Editing a minibinder against a small CPxCG-related zinc finger protein

The target was a small CPxCG-related zinc finger protein from Haloarculaceae.

Target sequence: MSETCAKCGDSPAPRELNPPFDWTDYLREERDFGPPIGAVWIPLCPDCYFDADHLKESVNSLAMGDDDTRKKIQADSEDFLDSLDLDALIDDAMR

Starting binder sequence: SRRARRRFFARLELIKVALVDRAKAPGVSAEERARIAREVEREFEAEFDRFVREHQDDDPELREDFVNYSRNGVNVILRAGQ

The predicted pose of the binder on its target:
């Protein structure tokens, strides 16, 4: 049941991160990846999952942040999302 | 189940596409974005209530994830004109 990590390519990638709304919006608009493929969940190895989950928590907390904090979290999010292997996302969605 | 949860979030994604594009249209006021955000919130809640009822799955982690997804969606819509 192993997947390939969408961030680093390592196996196994046993966990799937459910992205926040902002991330699926970015993938749809900037990487042309979204419906009708279904839900976009991100398969990740444990280390990449840990890092991405912390970033997701920061995204979920943005309503309370100042402008500089918000811009940094957005830039970090875009760096992460730009690095993703879309074929790994497709393979995960098709399982 | 994994498949049921994926279908649930896929339905949310379709709602998002329909409503986010409206919020991003030229000339849309902050007041109209607020109305669209409330519409998204209502649609998402209806889908979540149906999912919980259909699957009788009251998972606190799923609910937290949904709440965060929905709140993040409201914020994306409110920012759309900026």
């Amino acid at each position: 049941m192993s997947e390939t990590c969408a961030k680093c390519g390592d196996s196994p990638a046993p966990r799937e991160l459910n992205p926040p709304f902002d991330w699926t919006d970015y993938l749809r608009e900037e990487r042309d990846f979204g419906p009708p493929i279904g839900a976009v969940w991100i398969p990740l190895c444990p280390d990449c999952y840990f890092d991405a989950d912390h970033l997701k928590e920061s995204v979920n907390s943005l309503a309370m942040g100042d402008d500089d904090t918000r811009k940094k979290i957005q830039a970090d999010s875009e760096d992460f999302l730009d690095s993703l292997d879309l074929d790994a996302l497709i393979d995960d969605a098709m399982r | 189940s994994r498949r049921a949860r994926r279908r649930f979030f896929a339905r949310l994604e379709l709602i998002k596409v329909a409503l986010v594009d409206r919020a991003k249209a030229p000339g849309v006021s902050a007041e109209e974005r607020a109305r669209i955000a409330r519409e998204v919130e209502r649609e998402f809640e209806a889908e979540f209530d149906r999912f919980v009822r259909e699957h009788q799955d009251d998972d606190p982690e799923l609910r937290e994830d949904f709440v965060n997804y929905s709140r993040n969606g409201v914020n994306v819509i409110l920012r759309a004109g900026q």

All structures and outcomes here are model predictions, and experiments might show something different.

The first mutant carried Arg6→Phe in the binder's first helix. Arg6 had formed salt bridges with the target's Glu16 and Asp92 and rested against its Trp41. The mutant ranked far worse than the starting design, and the model could not place it reliably. A phenyl ring might suit the tryptophan but cannot pair with acids, so the positive charge was probably essential here.

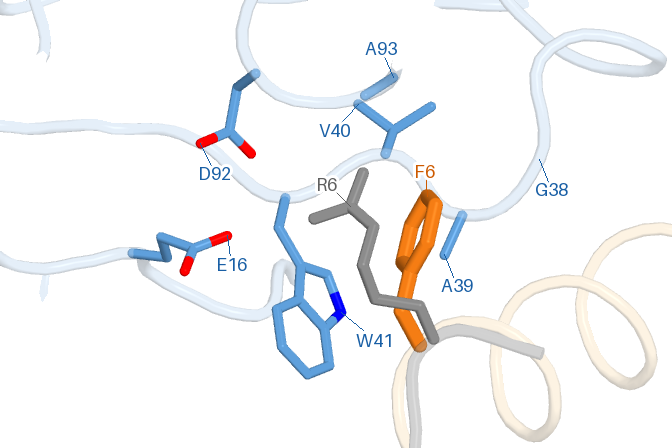
Arg6→Phe overlaid on the earlier pose near target Glu16, Trp41 and Asp92, with the old side chain gray, the new one orange and target residues blue. In every panel, a dashed line is a polar contact in that particular model; the description keeps to bonds found in a majority of the models.

Arg71→Ala shortened a third-helix residue that had hydrogen-bonded to the backbone of target Asn60. The ranking was essentially unchanged, and the starting design was kept. Ala71 made no lasting contact, which suggested that the hydrogen bond had contributed little.

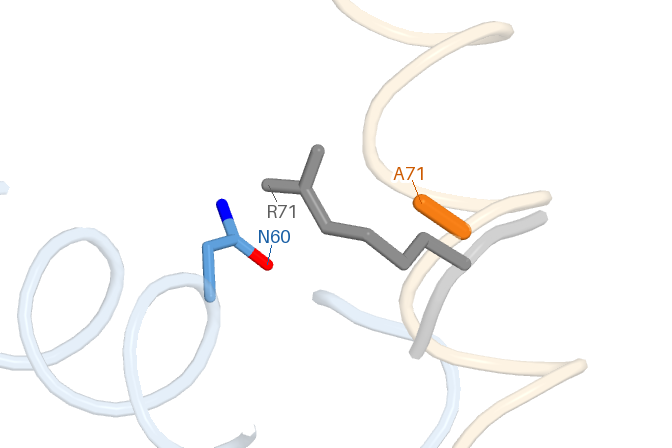
Arg71→Ala beside target Asn60.

Arg2→Phe and Val76→Leu were made together. Arg2, in the first helix, had paired with the target's Glu16 and Asp92 and hydrogen-bonded to the backbone of its Asp92 and Arg95. Val76, in the third, had touched target Phe21. This mutant ranked better and became the best design so far. Phe2 lay against the target's Glu16 and Trp41, while Leu76 kept Phe21 and also reached Asp25. Either could have helped by burying more surface, but their effects were not separated. Unlike Arg6, Arg2 could be spared, at least in this pairing.

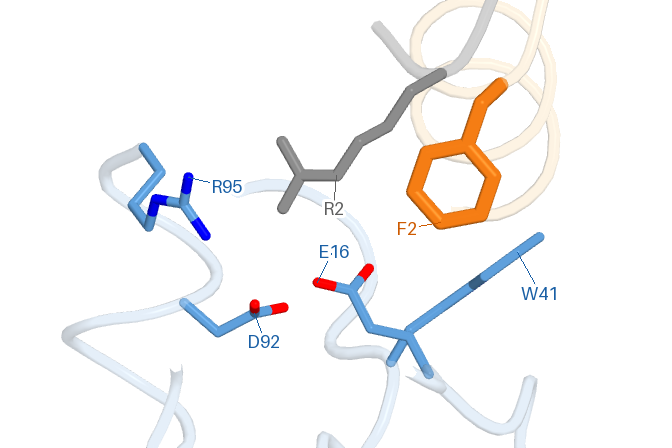
Arg2→Phe with target Glu16, Trp41, Asp92 and Arg95.

Next came Asp65→Ser in the third helix, where the aspartate had a hydrogen bond to target Asn18 and a salt bridge to target Lys56. It ranked worse than the best design so far. Ser65 held neither partner, and binder residues Phe2, Arg5 and Arg71 also lost contacts. Serine was probably too short, as well as lacking the charge to attract the lysine.

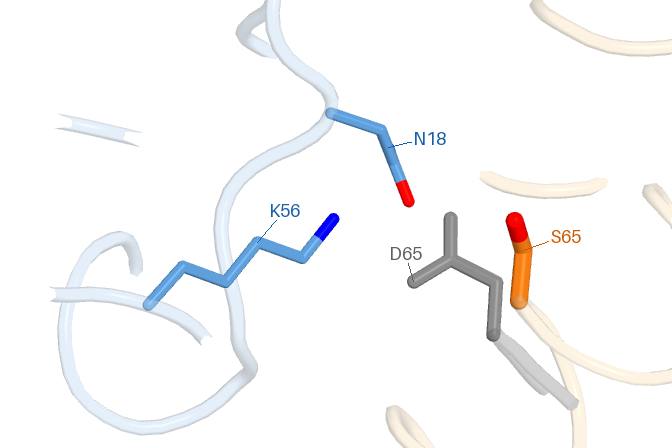
Asp65→Ser near target Asn18 and Lys56.

Another mutant combined Asp21→Glu in the first helix with Asn68→Ser in the third. The binder's Asp21 had paired with target Arg28 while sitting near the like-charged Glu29, and Asn68 had leaned on target Asn60. The pair ranked worse. Ser68 hydrogen-bonded to Asn60, but Glu21 found no stable partner. The binder's Glu13 took up Arg28 instead, and both it and Leu14 left target Pro35. The longer acid may have unsettled the first helix, although neither edit could be blamed alone.

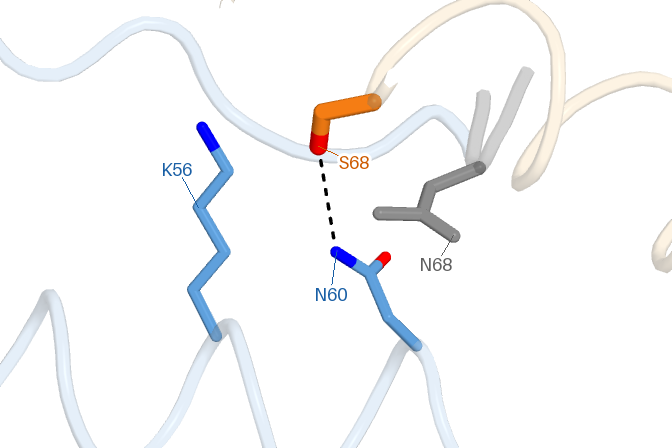
Asn68→Ser with target Lys56 and Asn60.

Leu14→Arg replaced a first-helix residue that had rested on Pro35, in a loop of the target. This ranked far worse, and no dependable binding arrangement emerged. A long, charged side chain may have been hard to accommodate where the nonpolar leucine had sat.

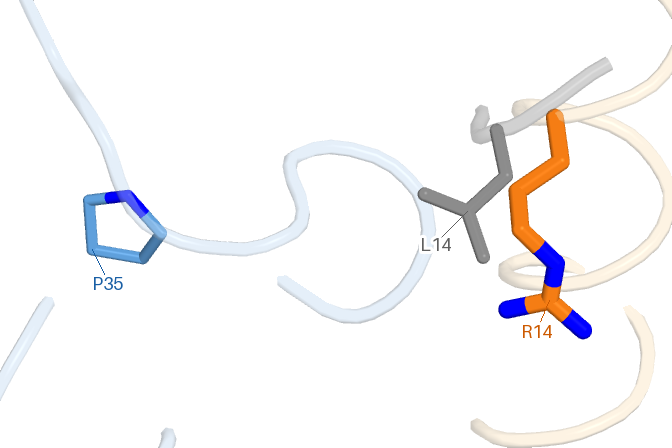
Leu14→Arg beside target Pro35.

One residue earlier, Glu13 had hydrogen-bonded to target Thr24 and touched Pro35. The Glu13→Tyr mutant ranked better, and the edit was carried forward. Tyr13 spread over the target's Phe21, Thr24, Asp25 and Arg28, with hydrogen bonds to the last two. The binder's Lys16 also gained a salt bridge to Asp25, while Leu14 let go of Pro35. Tyrosine likely suited this mixed surface because its ring covers nonpolar atoms and its hydroxyl accepts polar neighbors. Removing a negative charge near an acidic target may have helped too.

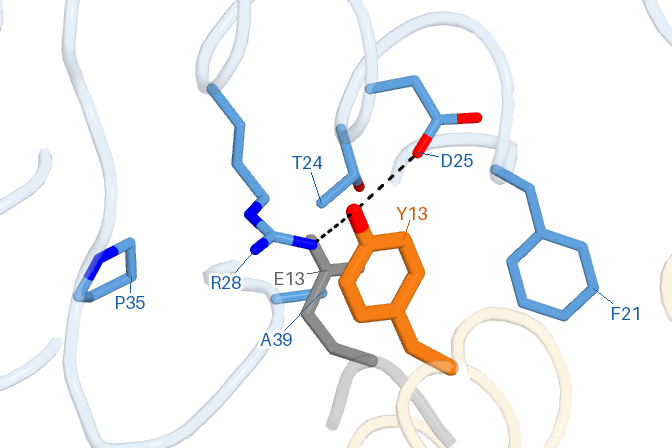
Glu13→Tyr among target Phe21, Thr24, Asp25, Arg28 and Pro35.

Val17→Asp in the first helix was then paired with Gly73→Val in the third. At this stage Val17 had no consistent target contact, and Gly73 only grazed target Phe21. The result ranked far worse than the best design so far, with no trustworthy pose. The earlier contacts did not explain this. A charge at position 17 or crowding from a branched side chain at 73 were both possible causes.

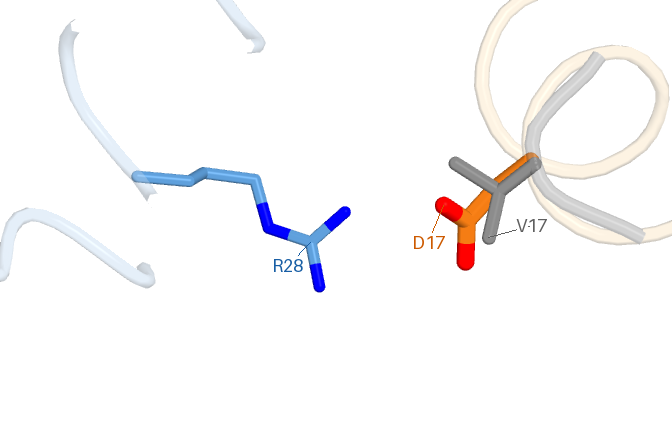
Val17→Asp overlaid on the earlier pose near target Arg28.

Leu14→Arg was tried again, now alongside Tyr13, where Leu14 no longer held a regular target contact. Once more it ranked far worse. Arg14 touched target Ile90 and Tyr13 met Pro35, but the binder's Phe9 came away from the target's Asn18 and Trp41. Since leucine had no contact to lose this time, the arginine itself probably disturbed how the helix was seated.

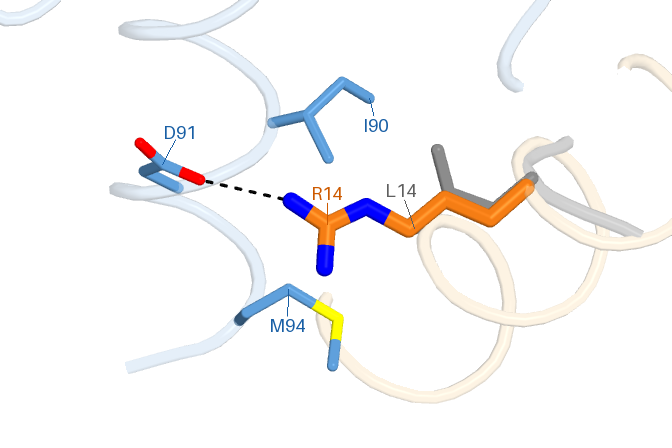
Leu14→Arg near target Ile90, Asp91 and Met94, with the old binder overlaid on the new pose.

Arg5→Leu changed a first-helix residue that only brushed target Trp41. The mutant ranked far worse, and its position on the target was uncertain. So faint a contact could not account for the size of the drop. Arg5 may have supplied a more general attraction to the acidic target, or kept this end of the helix suitably polar.

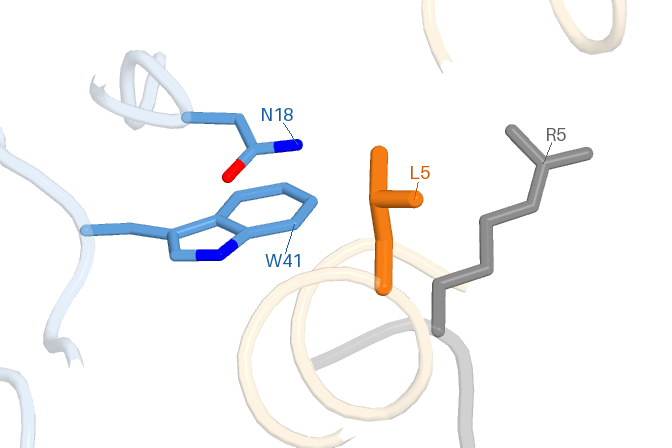
Arg5→Leu overlaid on the earlier pose near target Asn18 and Trp41.

Nearby, Arg3 had hydrogen-bonded to the backbone of the target's terminal Arg95. Arg3→Lys ranked level with the best design so far and was not adopted. Lys3 kept the charge but had no persistent contact, so a bond to the end of the target chain appeared to be worth little.

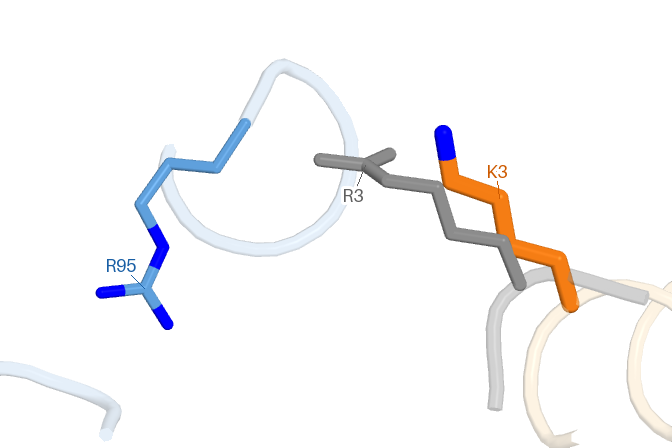
Arg3→Lys beside target Arg95.

Asp65→Glu lengthened the binder acid that engaged the target's Asn18 and Lys56. It ranked worse. Glu65 nevertheless kept both interactions, and the binder's Asn72 gained a hydrogen bond to the backbone of target Phe21, so the contacts gave no explanation. Together with the serine mutant, this suggested a preference for aspartate's short reach as well as its charge, perhaps because a longer side chain costs more to hold in place.

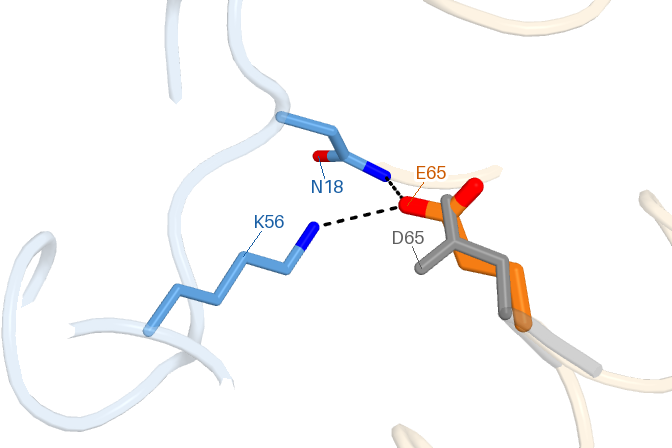
Asp65→Glu with target Asn18 and Lys56.

In the first helix, Lys16 had lain against target Phe21 and formed a salt bridge with Asp25. Lys16→Tyr ranked better, giving a new best design so far. Tyr16 contacted both residues and hydrogen-bonded to Asp25. The binder's Tyr13 shifted from Phe21 toward the target's Pro35 and Gly38, giving up its own bond to Asp25, and Val17 met target Arg28. An aromatic ring was probably a better companion for Phe21 than the flexible lysine, with the hydroxyl still satisfying the acid.

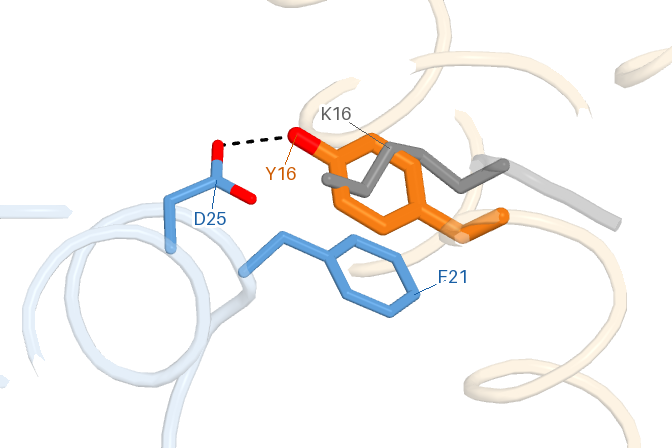
Lys16→Tyr with target Phe21 and Asp25.

Phe44→Tyr added a hydroxyl to a second-helix ring that had also pressed against target Phe21. This ranked worse than the best design so far. Tyr44 hardly reached Phe21, Tyr13 swung back from Pro35, and the binder's Val17 and Asp21 both lost target Arg28. The hydroxyl may have lacked room or a polar partner in this nonpolar spot.

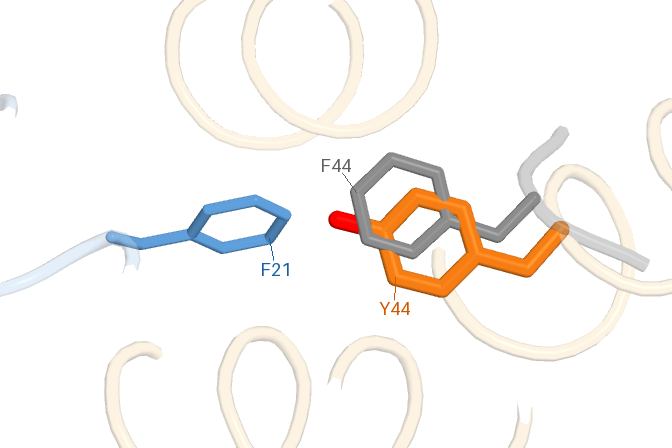
Phe44→Tyr beside target Phe21.

Phe9→Ser and Val17→Ser were combined in the first helix. Phe9 had covered the target's Asn18 and Trp41, and Val17 had by now settled against its Arg28 and Pro35. The double mutant ranked worse. Ser9 hydrogen-bonded to Asn18 and still touched Trp41, but Ser17 scarcely met Arg28, and the binder's Asp21 lost its salt bridge. Small polar side chains likely buried too little surface, though the cost could not be assigned to either edit.

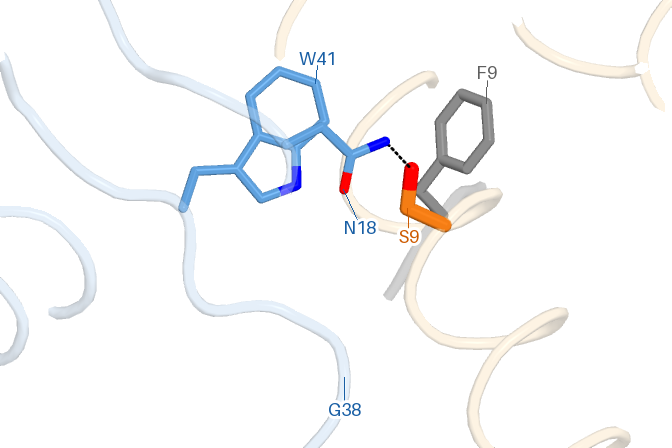
Phe9→Ser with target Asn18, Gly38 and Trp41.

Phe9→Tyr was then made alone, on the same ring that faced target Asn18 and Trp41. It ranked neither better nor worse, and phenylalanine stayed. Tyr9 kept the same contacts, suggesting that the ring did the work and that this site, unlike position 44, could tolerate a hydroxyl.

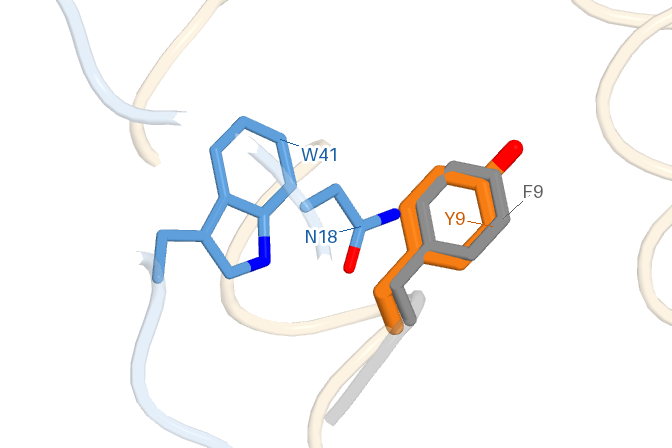
Phe9→Tyr with target Asn18 and Trp41.

Val20→Leu enlarged a first-helix residue that had only skimmed the target's Asp25 and Arg28. The mutant ranked worse. Leu20 remained in marginal contact with Asp25, while Phe9 lost target Trp41, Tyr13 lost Pro35 and Val17 lost Arg28. The extra bulk seemed to shift the helix without adding a useful contact of its own.

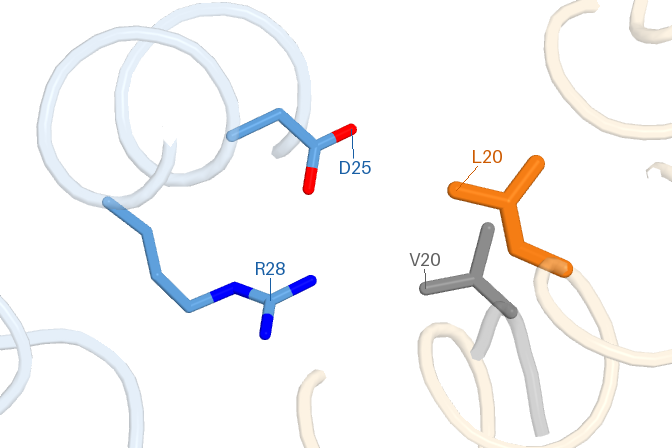
Val20→Leu near target Asp25 and Arg28.

The best design overall carried Arg2→Phe, Glu13→Tyr, Lys16→Tyr and Val76→Leu. It ranked far better than the start, and its interface was predicted with confidence.

Final binder sequence: SFRARRRFFARLYLIYVALVDRAKAPGVSAEERARIAREVEREFEAEFDRFVREHQDDDPELREDFVNYSRNGVNLILRAGQ

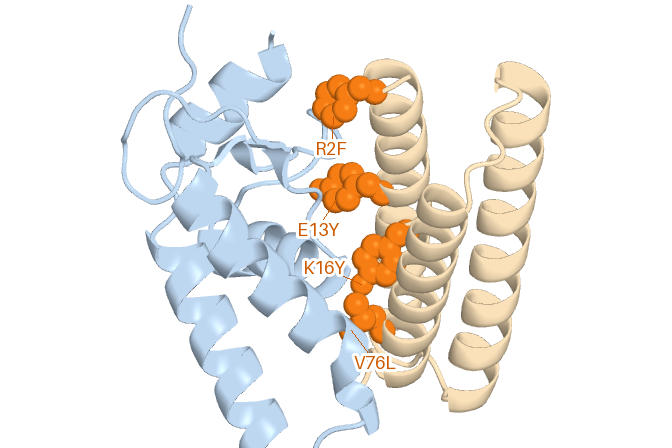
The whole final complex, with the target pale blue, the binder pale orange and side chains that differ from the start as orange spheres.

For this target, the predictions favored surrounding its Phe21 with aromatic and nonpolar side chains, supplied by the binder's Tyr16, Phe44, Tyr69 and Leu76. Tyr69 also hydrogen-bonded to the target's Asn18 loop and Lys56, and Asn72 to its Phe21 backbone and Asp22, though neither binder position was tested. Tyrosine was favored over the original charged residues at binder positions 13 and 16, where it covered the target's Thr24, Pro35 and Gly38, and its Phe21 and Asp25, respectively. An aromatic ring at position 9 suited target Asn18 and Trp41, and Val17 fitted against Arg28 and Pro35. Phe2 was absent from the final contacts, leaving its contribution unclear.

The predictions also favored keeping certain charges: binder Arg6 against the target's Glu16 and Asp92, and probably Asp21 against its Arg28. Arg5 and Asp65 were preferred to the replacements tried, even though neither featured in the final contacts, whereas the hydrogen bonds from Arg3 and Arg71 seemed dispensable. The changes to avoid were nonpolar replacements at binder positions 5 and 6, arginine at 14, extra bulk at 20, a hydroxyl on the ring at 44, and serine or glutamate at 65. Polar residues at 17 were also disfavored, but were only tested together with other edits.